Client: The site on this S23 ribosomal protein from Oscillospiraceae is mostly helical, with greasy isoleucine and methionine side chains set among charged arginines and glutamates. How can a nanobody cover the one kind without leaving the other short of polar partners?

The target: MPIMYETIRDFRSLIVYQRAKELANDICKLSDKFPPSERYESTSQIRRAATSVAANIAEGNSQIYPSKELTFISTAIGSLGEVRYWLEFAYDQDFVPQSEYERLDALCLEITKMLYGYMRRVKQVIDGVGQHKGTIKYP

The starting nanobody: QVQLVESGGGLVQPGRSLRLSCAASGYTISDEPLAWYRQAPGKQRELVASIIWTGSTLYADSVKGRFTISRDNGKNTVYLQMNSLKPEDTAVYYCNVGDLLYWGQGTQVTVSS

Computed backbone of the complex, before any changes:
């Protein structure tokens, strides 16, 4: 019998979701400075990848099955890898200064680490471990 | 056993300041995302401020420039400095460790003349 959530959750309450939104906003502002010739190339690709991170977190946290939640978290992690690629591409093409490349790459890594923590917590729900650790309350 | 104990709430007049503290025991907060949430009567709980282990912070638009989240890893404690308080800040404030993992019991902040 599959494990399922029986409470309504709000993905907006997740710190990782808020950080992913920050990443998406920063990527949109950064890519506005890309050459116009990149509008349908690297600009389009990095924006799609960055917005997909938050979207997949929201969709994953909205799942009633923890096993499906893991799939969306994994997809969000993949989208972060893609953002990191396009950031490096943009840096190599001199579209972005080194300081912005380093800052946003570090933010991608921070979000990735939070998603691994999130995956670990979801696996604990599936395995029945950690459900009784301390006070855990979802309003 | 993990415990988060909030303190520093109370009744204050508009324009005044409060400093909330959340001391953790049974769990080390140094590598965790930390946050303050608040819930006003009849409202959903909302994220007010967060800080991650690198020191990077995020604030709700309604509190930017007025509230400051900070941490003291040596005391295993997270703080919320609340300046220029408004009646709209009236709520129960909750500390959170580990991105929804552990919650405190909450401390009431009431801003009223």
């Amino acid at each position: 019998m599959p494990i399922m959530y029986e409470t309504i959750r709000d993905f907006r309450s997740l710190i990782v979701y808020q950080r992913a939104k920050e990443l998406a906003n920063d990527i949109c502002k950064l890519s506005d400075k890309f050459p116009p010739s990149e509008r349908y190339e690297s600009t389009s690709q990095i924006r799609r990848a960055a917005t997909s991170v938050a979207a997949n977190i929201a969709e994953g946290n909205s799942q009633i099955y923890p096993s499906k939640e893991l799939t969306f978290i994994s997809t969000a992690i993949g989208s972060l890898g893609e953002v990191r690629y396009w950031l490096e591409f943009a840096y190599d093409q001199d579209f972005v200064p080194q300081s912005e490349y380093e800052r946003l790459d570090a933010l991608c890594l921070e979000i990735t680490k939070m998603l691994y923590g999130y995956m670990r917590r979801v696996k604990q729900v599936i395995d029945g471990v950690g459900q009784h650790k301390g006070t855990i309350k979802y309003p | 056993q993990v415990q988060l104990v909030e303190s520093g709430g109370g009744l204050v007049q508009p324009g005044r300041s409060l400093r909330l503290s959340c001391a953790a025991s049974g769990y080390t907060i140094s590598d965790e995302p930390l946050a303050w949430y608040r819930q006003a009567p009849g409202k959903q709980r909302e994220l007010v401020a967060s800080i991650i282990w690198t020191g990077s912070t995020l604030y709700a638009d309604s509190v930017k420039g007025r509230f400051t989240i900070s941490r003291d890893n040596g005391k295993n404690t997270v703080y919320l400095q609340m300046n220029s308080l408004k009646p709209e800040d009236t709520a129960v404030y909750y500390c959170n460790v580990g991105d929804l993992l552990y919650w405190g019991q909450g401390t009431q902040v009431t801003v009223s003349s």

Consultant: The structures and outcomes here are all computed predictions about the interface, not measurements. Numbering runs straight along each chain, without an antibody scheme. Mutations are always in the nanobody, and the residues they contact are the target's. Each trial builds on the best design so far, the reference, and is compared with it.

Client: The first trial has proline in place of Thr57 and valine in place of Leu58, both in CDR2. Thr57 grazes the target's Arg19, and Leu58 rests on Gln18 and Arg19.

Consultant: It ranks far lower, with no reliable placement on the target. Proline may distort the backbone, or valine may be too short; the pair doesn't say which.

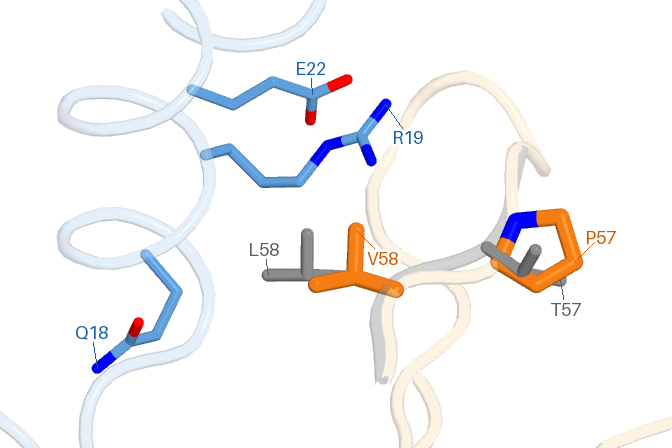
Proline 57 and valine 58 laid onto the earlier pose near Gln18, Arg19 and Glu22, with old side chains gray, new ones orange and target residues blue. In every panel, a dashed line is a polar contact in that particular model; a bond that most other predictions lack is treated as absent in the text.

Client: In CDR3, what about leucine in place of Gly98 and phenylalanine in place of Tyr102? The glycine's backbone hydrogen-bonds to Arg121, while the tyrosine has no steady partner.

Consultant: The modelled interface deteriorates sharply, and the pose becomes uncertain. I suspect the glycine, since it makes a contact, but both changed together.

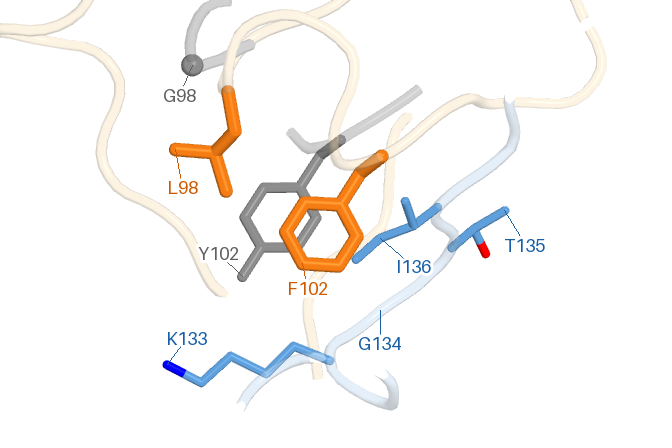
Leucine 98 and phenylalanine 102 laid onto the earlier pose, with the target's Lys133 to Ile136.

Client: And glutamine in place of Gly98, that same partner of Arg121, alone?

Consultant: That ranks lower, with no dependable pose. The loop may need glycine's flexibility, or lack room for a large side chain.

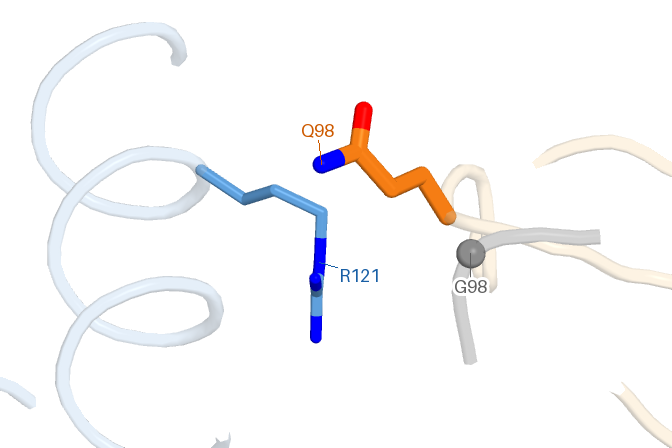
Glutamine 98 with the target's Arg121.

Client: Next come tryptophan in place of Leu58, over Gln18 and Arg19, and threonine in place of Asp99. That CDR3 aspartate touches Leu14 and Ile15 and hydrogen-bonds to the backbone of Ile15 and Val16, while its own backbone bonds to Arg121.

Consultant: The design ranks much lower and cannot be placed with confidence. Added bulk at 58 or the lost carboxylate at 99 could be responsible.

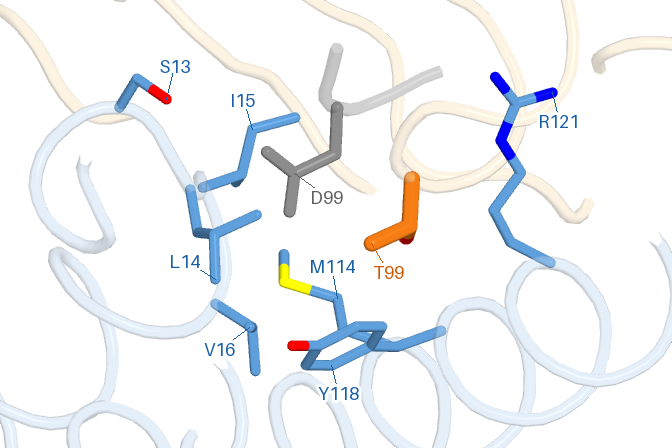
Threonine 99 with target residues including Ile15, Val16 and Arg121.

Client: What does valine in place of Leu58 do by itself, against Gln18 and Arg19?

Consultant: It ranks far lower, again without a settled pose, so this mutation could account for the first trial unaided. Valine is shorter and branches close to the backbone, and probably cannot reach along those long target side chains.

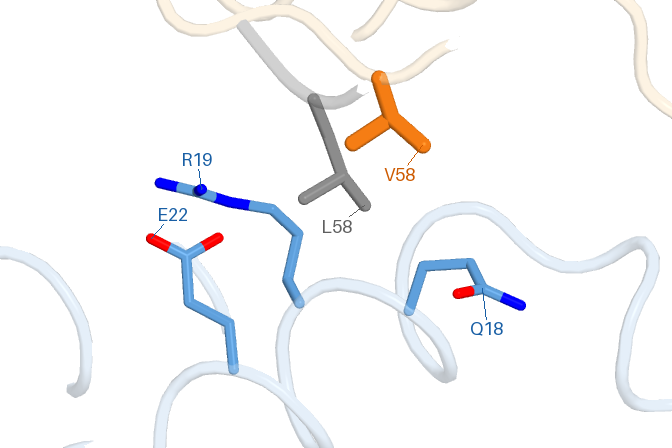
Valine 58 with the target's Gln18, Arg19 and Glu22.

Client: Suppose we take isoleucine in place of Asp99, which lies against Leu14 and Ile15?

Consultant: The modelled interface deteriorates, and no trustworthy pose emerges. Those neighbors are greasy, but a hydrocarbon side chain cannot hydrogen-bond to the target's backbone.

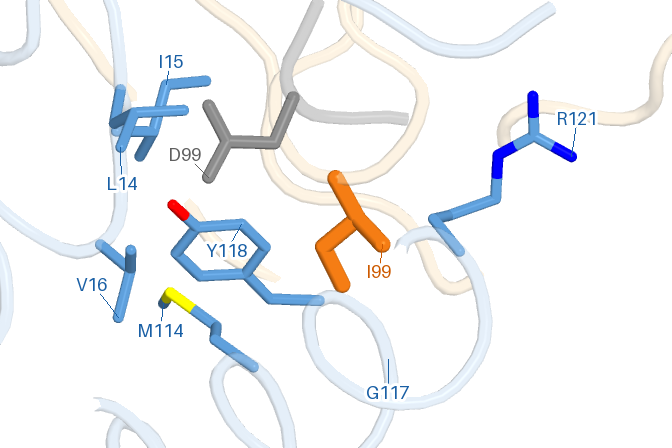
Isoleucine 99 among target residues including Leu14, Ile15 and Val16.

Client: Back in CDR2, there is serine in place of Thr54, which leans on Glu110.

Consultant: This ranks higher and becomes the reference. Ser54 hydrogen-bonds to Glu110, where threonine only touched it. Without the methyl group, the hydroxyl is presumably freer to face the carboxylate.

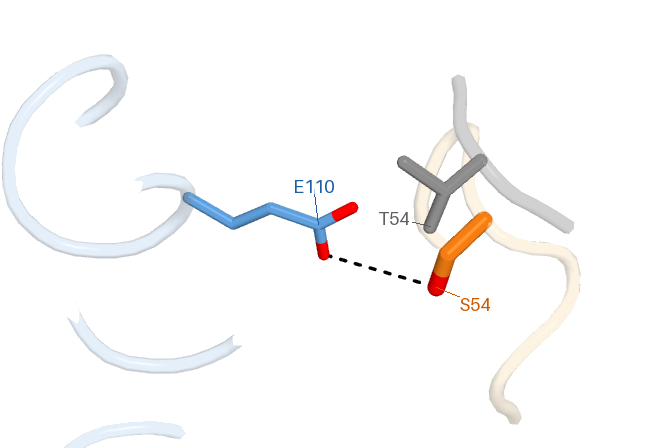
Serine 54 with the target's Glu110.

Client: Now leucine in place of Ile52 and tyrosine in place of Asp99. In this reference, Ile52 of CDR2 contacts Arg19, Glu110 and Met114, and Asp99 still bonds to the target's backbone.

Consultant: The pair ranks far lower, its pose unresolved. A bulky ring is an unlikely substitute for a compact carboxylate, though leucine's share is unknown.

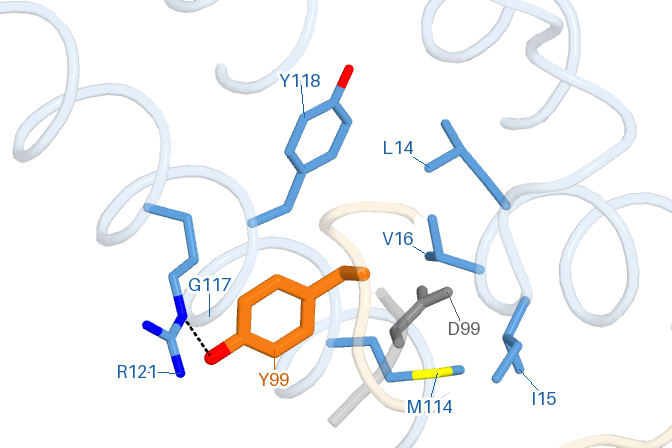
Tyrosine 99 with target residues including Ile15, Val16 and Met114.

Client: How about glycine in place of Asp99, removing the side chain beside Ile15 and Val16?

Consultant: The deterioration is large, and the model finds no convincing arrangement. Glycine adds no bulk, which suggests that aspartate supplies something useful.

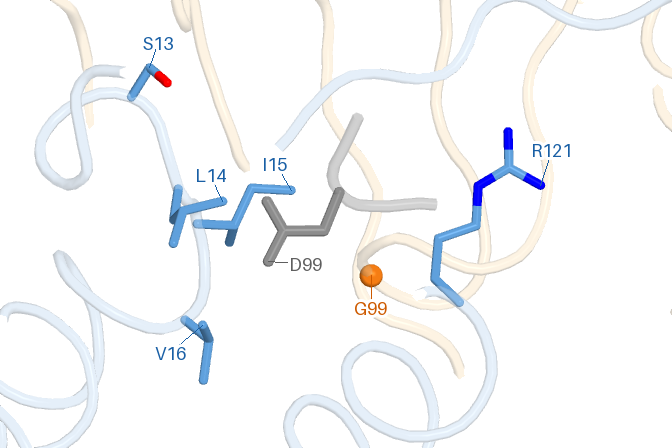
Glycine 99 with the target's Ser13 to Val16 and Arg121.

Client: Then serine in place of Asp99, offering those backbone groups a hydroxyl?

Consultant: It too ranks far lower and lacks a reliable pose. Ile15 and Val16 lie near the start of a helix, where exposed backbone NH groups welcome a negative charge. A short, neutral hydroxyl probably cannot do the same job.

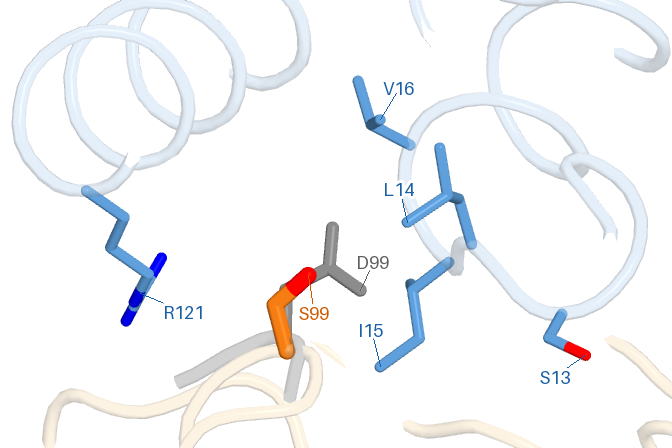
Serine 99 with the target's Ser13 to Val16 and Arg121.

Client: What happens with glutamine in place of Ser50, a CDR2 residue touching Ile15?

Consultant: The design ranks lower, and its position is uncertain. The longer side chain may crowd a tight spot.

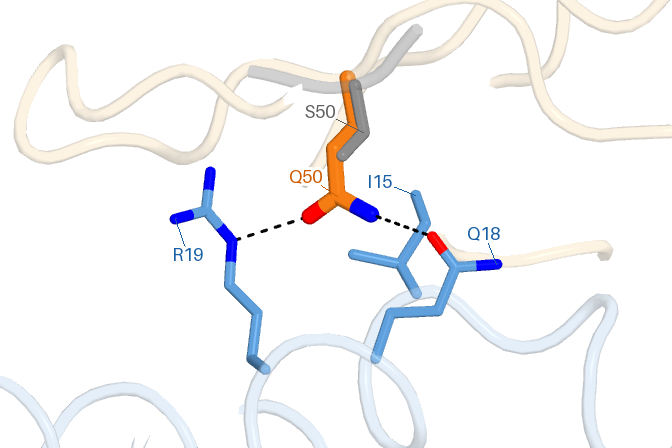
Glutamine 50 with the target's Ile15, Gln18 and Arg19.

Client: Consider leucine in place of Ile52 with valine in place of Leu100. Ile52 meets Arg19, Glu110 and Met114, and Leu100 in CDR3 touches Leu14.

Consultant: The modelled interface improves greatly, and both mutations enter the reference. Leu52 keeps the same three partners, while Val100 lies against Tyr118 and Arg121. The nanobody's Tyr37 gains a hydrogen bond to the backbone of Ile15, its Ser50 leaves Ile15 and bonds to Arg19, and its Leu47 meets Gln18. The backbone bonds from Gly98 and Asp99 to Arg121 disappear. The nanobody seems to settle differently, and neither mutation can take sole credit. Leucine 52 is evidently tolerated, which points to tyrosine 99 in the earlier pairing.

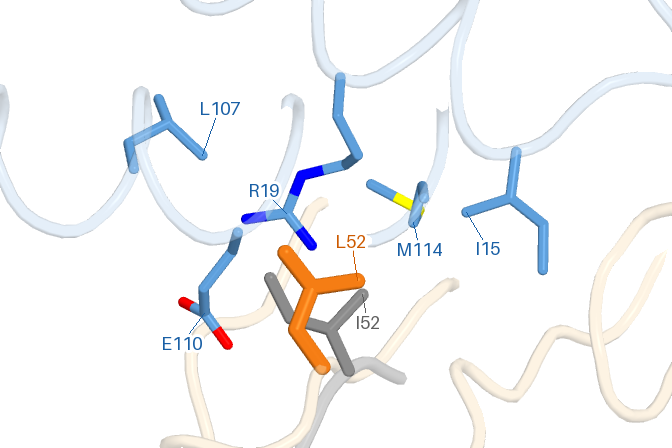
Leucine 52 with target residues including Arg19, Glu110 and Met114.

Client: In CDR1, take leucine in place of Pro33 and threonine in place of Ala35. Both original residues touch Ile15, and the proline also reaches Met114.

Consultant: That ranks much lower, with no credible pose. Enlarging both may overfill the space around Ile15.

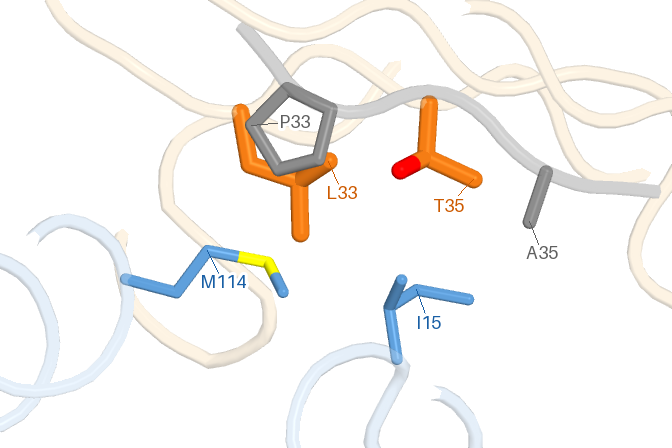
Leucine 33 and threonine 35 with the target's Ile15 and Met114.

Client: And serine in place of Pro33 with proline in place of Asp99? The former residues cover Ile15 and Met114 and bond to the target's backbone, respectively.

Consultant: Here the modelled interface deteriorates heavily, leaving the placement in doubt. Losing aspartate could be enough, though serine also offers less nonpolar surface.

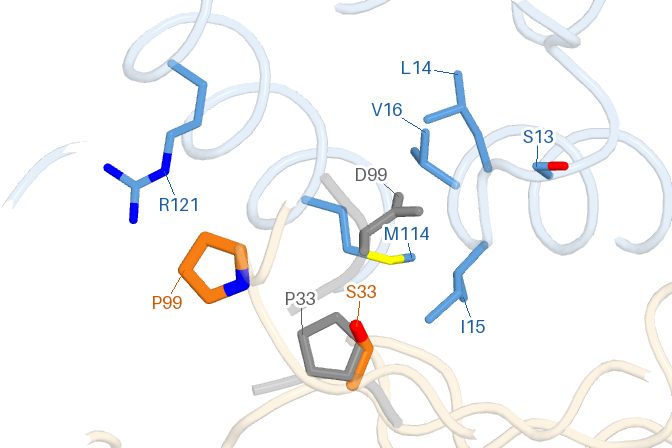
Serine 33 and proline 99 laid onto the earlier pose, with target residues including Ile15, Val16 and Met114.

Client: What of tyrosine in place of Pro33, on Ile15 and Met114, plus glycine in place of Ala35, on Ile15?

Consultant: It ranks higher, giving a new reference with both mutations. Tyr33 covers the same two residues, and Gly35 only brushes Ile15. The nanobody's Tyr37, Leu47 and Ser50 now close around Ile15, although Tyr37 loses its bond to that residue's backbone and Trp103 leaves the target's Ser13. Glycine may make room while the ring adds cover, but neither is tested alone.

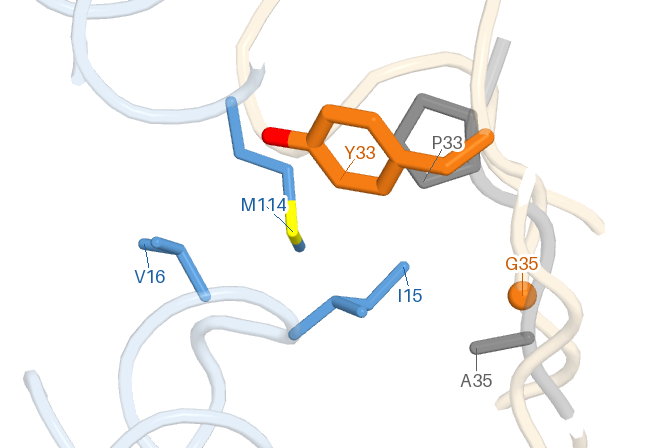
Tyrosine 33 and glycine 35 with the target's Ile15, Val16 and Met114.

Client: Next, tyrosine in place of Leu52 and threonine in place of Trp53. Leu52 contacts Arg19, Glu110 and Met114. Trp53 lies across Glu110, Lys113 and Met114, with a backbone hydrogen bond to Glu110.

Consultant: This one ranks far lower. Tyr52 keeps its partners and adds Ile15, but Thr53 scarcely reaches Glu110. The nanobody's Ser50 and Ser56 each lose a hydrogen bond to Arg19, and Ser54 loses its backbone bond to Glu110. Likely the missing indole uncovers a broad patch, and tyrosine may push the loop out of position.

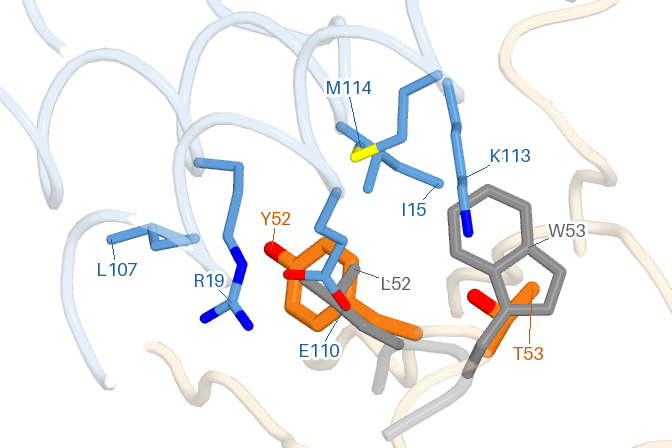
Tyrosine 52 and threonine 53 with target residues including Glu110, Lys113 and Met114.

Client: At those same positions around Glu110 and Met114, how do asparagine in place of Leu52 and lysine in place of Trp53 fare?

Consultant: They rank far lower, and no clear pose remains. Lysine could pair with Glu110, but the target's Lys113 may repel it, and both mutations take nonpolar cover from Met114.

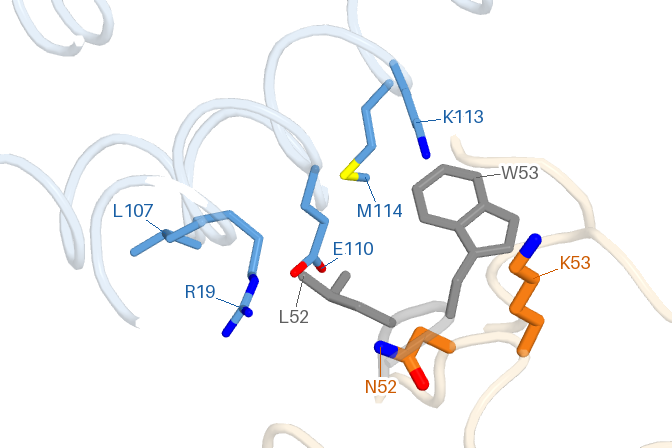
Asparagine 52 and lysine 53 with target residues including Glu110, Lys113 and Met114.

Client: And asparagine in place of Leu52 with asparagine in place of Leu58? The first leucine touches Arg19, Glu110 and Met114, the second Gln18, Arg19 and Glu22.

Consultant: The modelled interface deteriorates. Asn52 hydrogen-bonds to Glu110 but gives up the leucine's packing, and Asn58 keeps only Arg19. The nanobody also loses the contacts of Tyr37 with Ile15 and Leu47 with Gln18, and Ser50's bond to Arg19. One new hydrogen bond apparently does not repay all that.

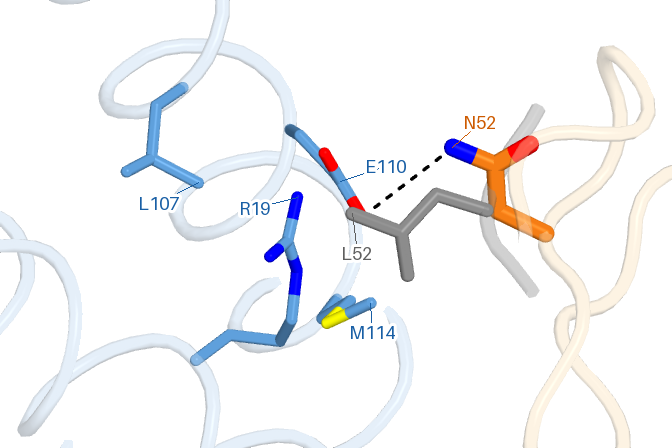
Asparagine 52 with the target's Arg19, Leu107, Glu110 and Met114.

Client: Which design is best overall?

Consultant: The one carrying Tyr33, Gly35, Leu52, Ser54 and Val100. It ranks far higher than the start, and its interface is predicted with confidence.

Its sequence: QVQLVESGGGLVQPGRSLRLSCAASGYTISDEYLGWYRQAPGKQRELVASILWSGSTLYADSVKGRFTISRDNGKNTVYLQMNSLKPEDTAVYYCNVGDVLYWGQGTQVTVSS

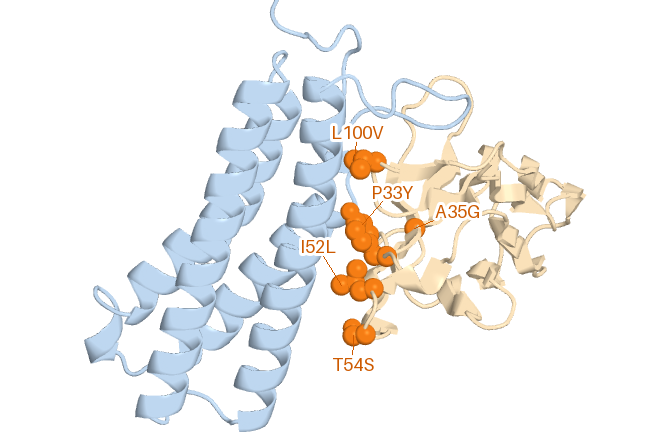
The final complex, with the target pale blue, the nanobody pale orange and side chains that differ from the start as orange spheres.

Client: So what does this target want from a binder?

Consultant: The predictions favor nonpolar cover for its Ile15 and Met114, from the nanobody's Tyr33, Tyr37, Leu47, Leu52 and Trp53, with glycine at 35 alongside Tyr33. They favor leucine at 58, lying along the target's Gln18, Arg19 and Glu22, and valine at 100 near its Arg121, though valine is seen only together with Leu52.

For the polar groups, they favor aspartate at 99 against the backbone of Ile15 and Val16, serine at 54 for Glu110, and serines at 50 and 56 for Arg19. They disfavor every tested replacement of Asp99, large side chains at 50 or 98, a shorter one at 58, and the pairs that trade Trp53 or both CDR2 leucines for polar residues.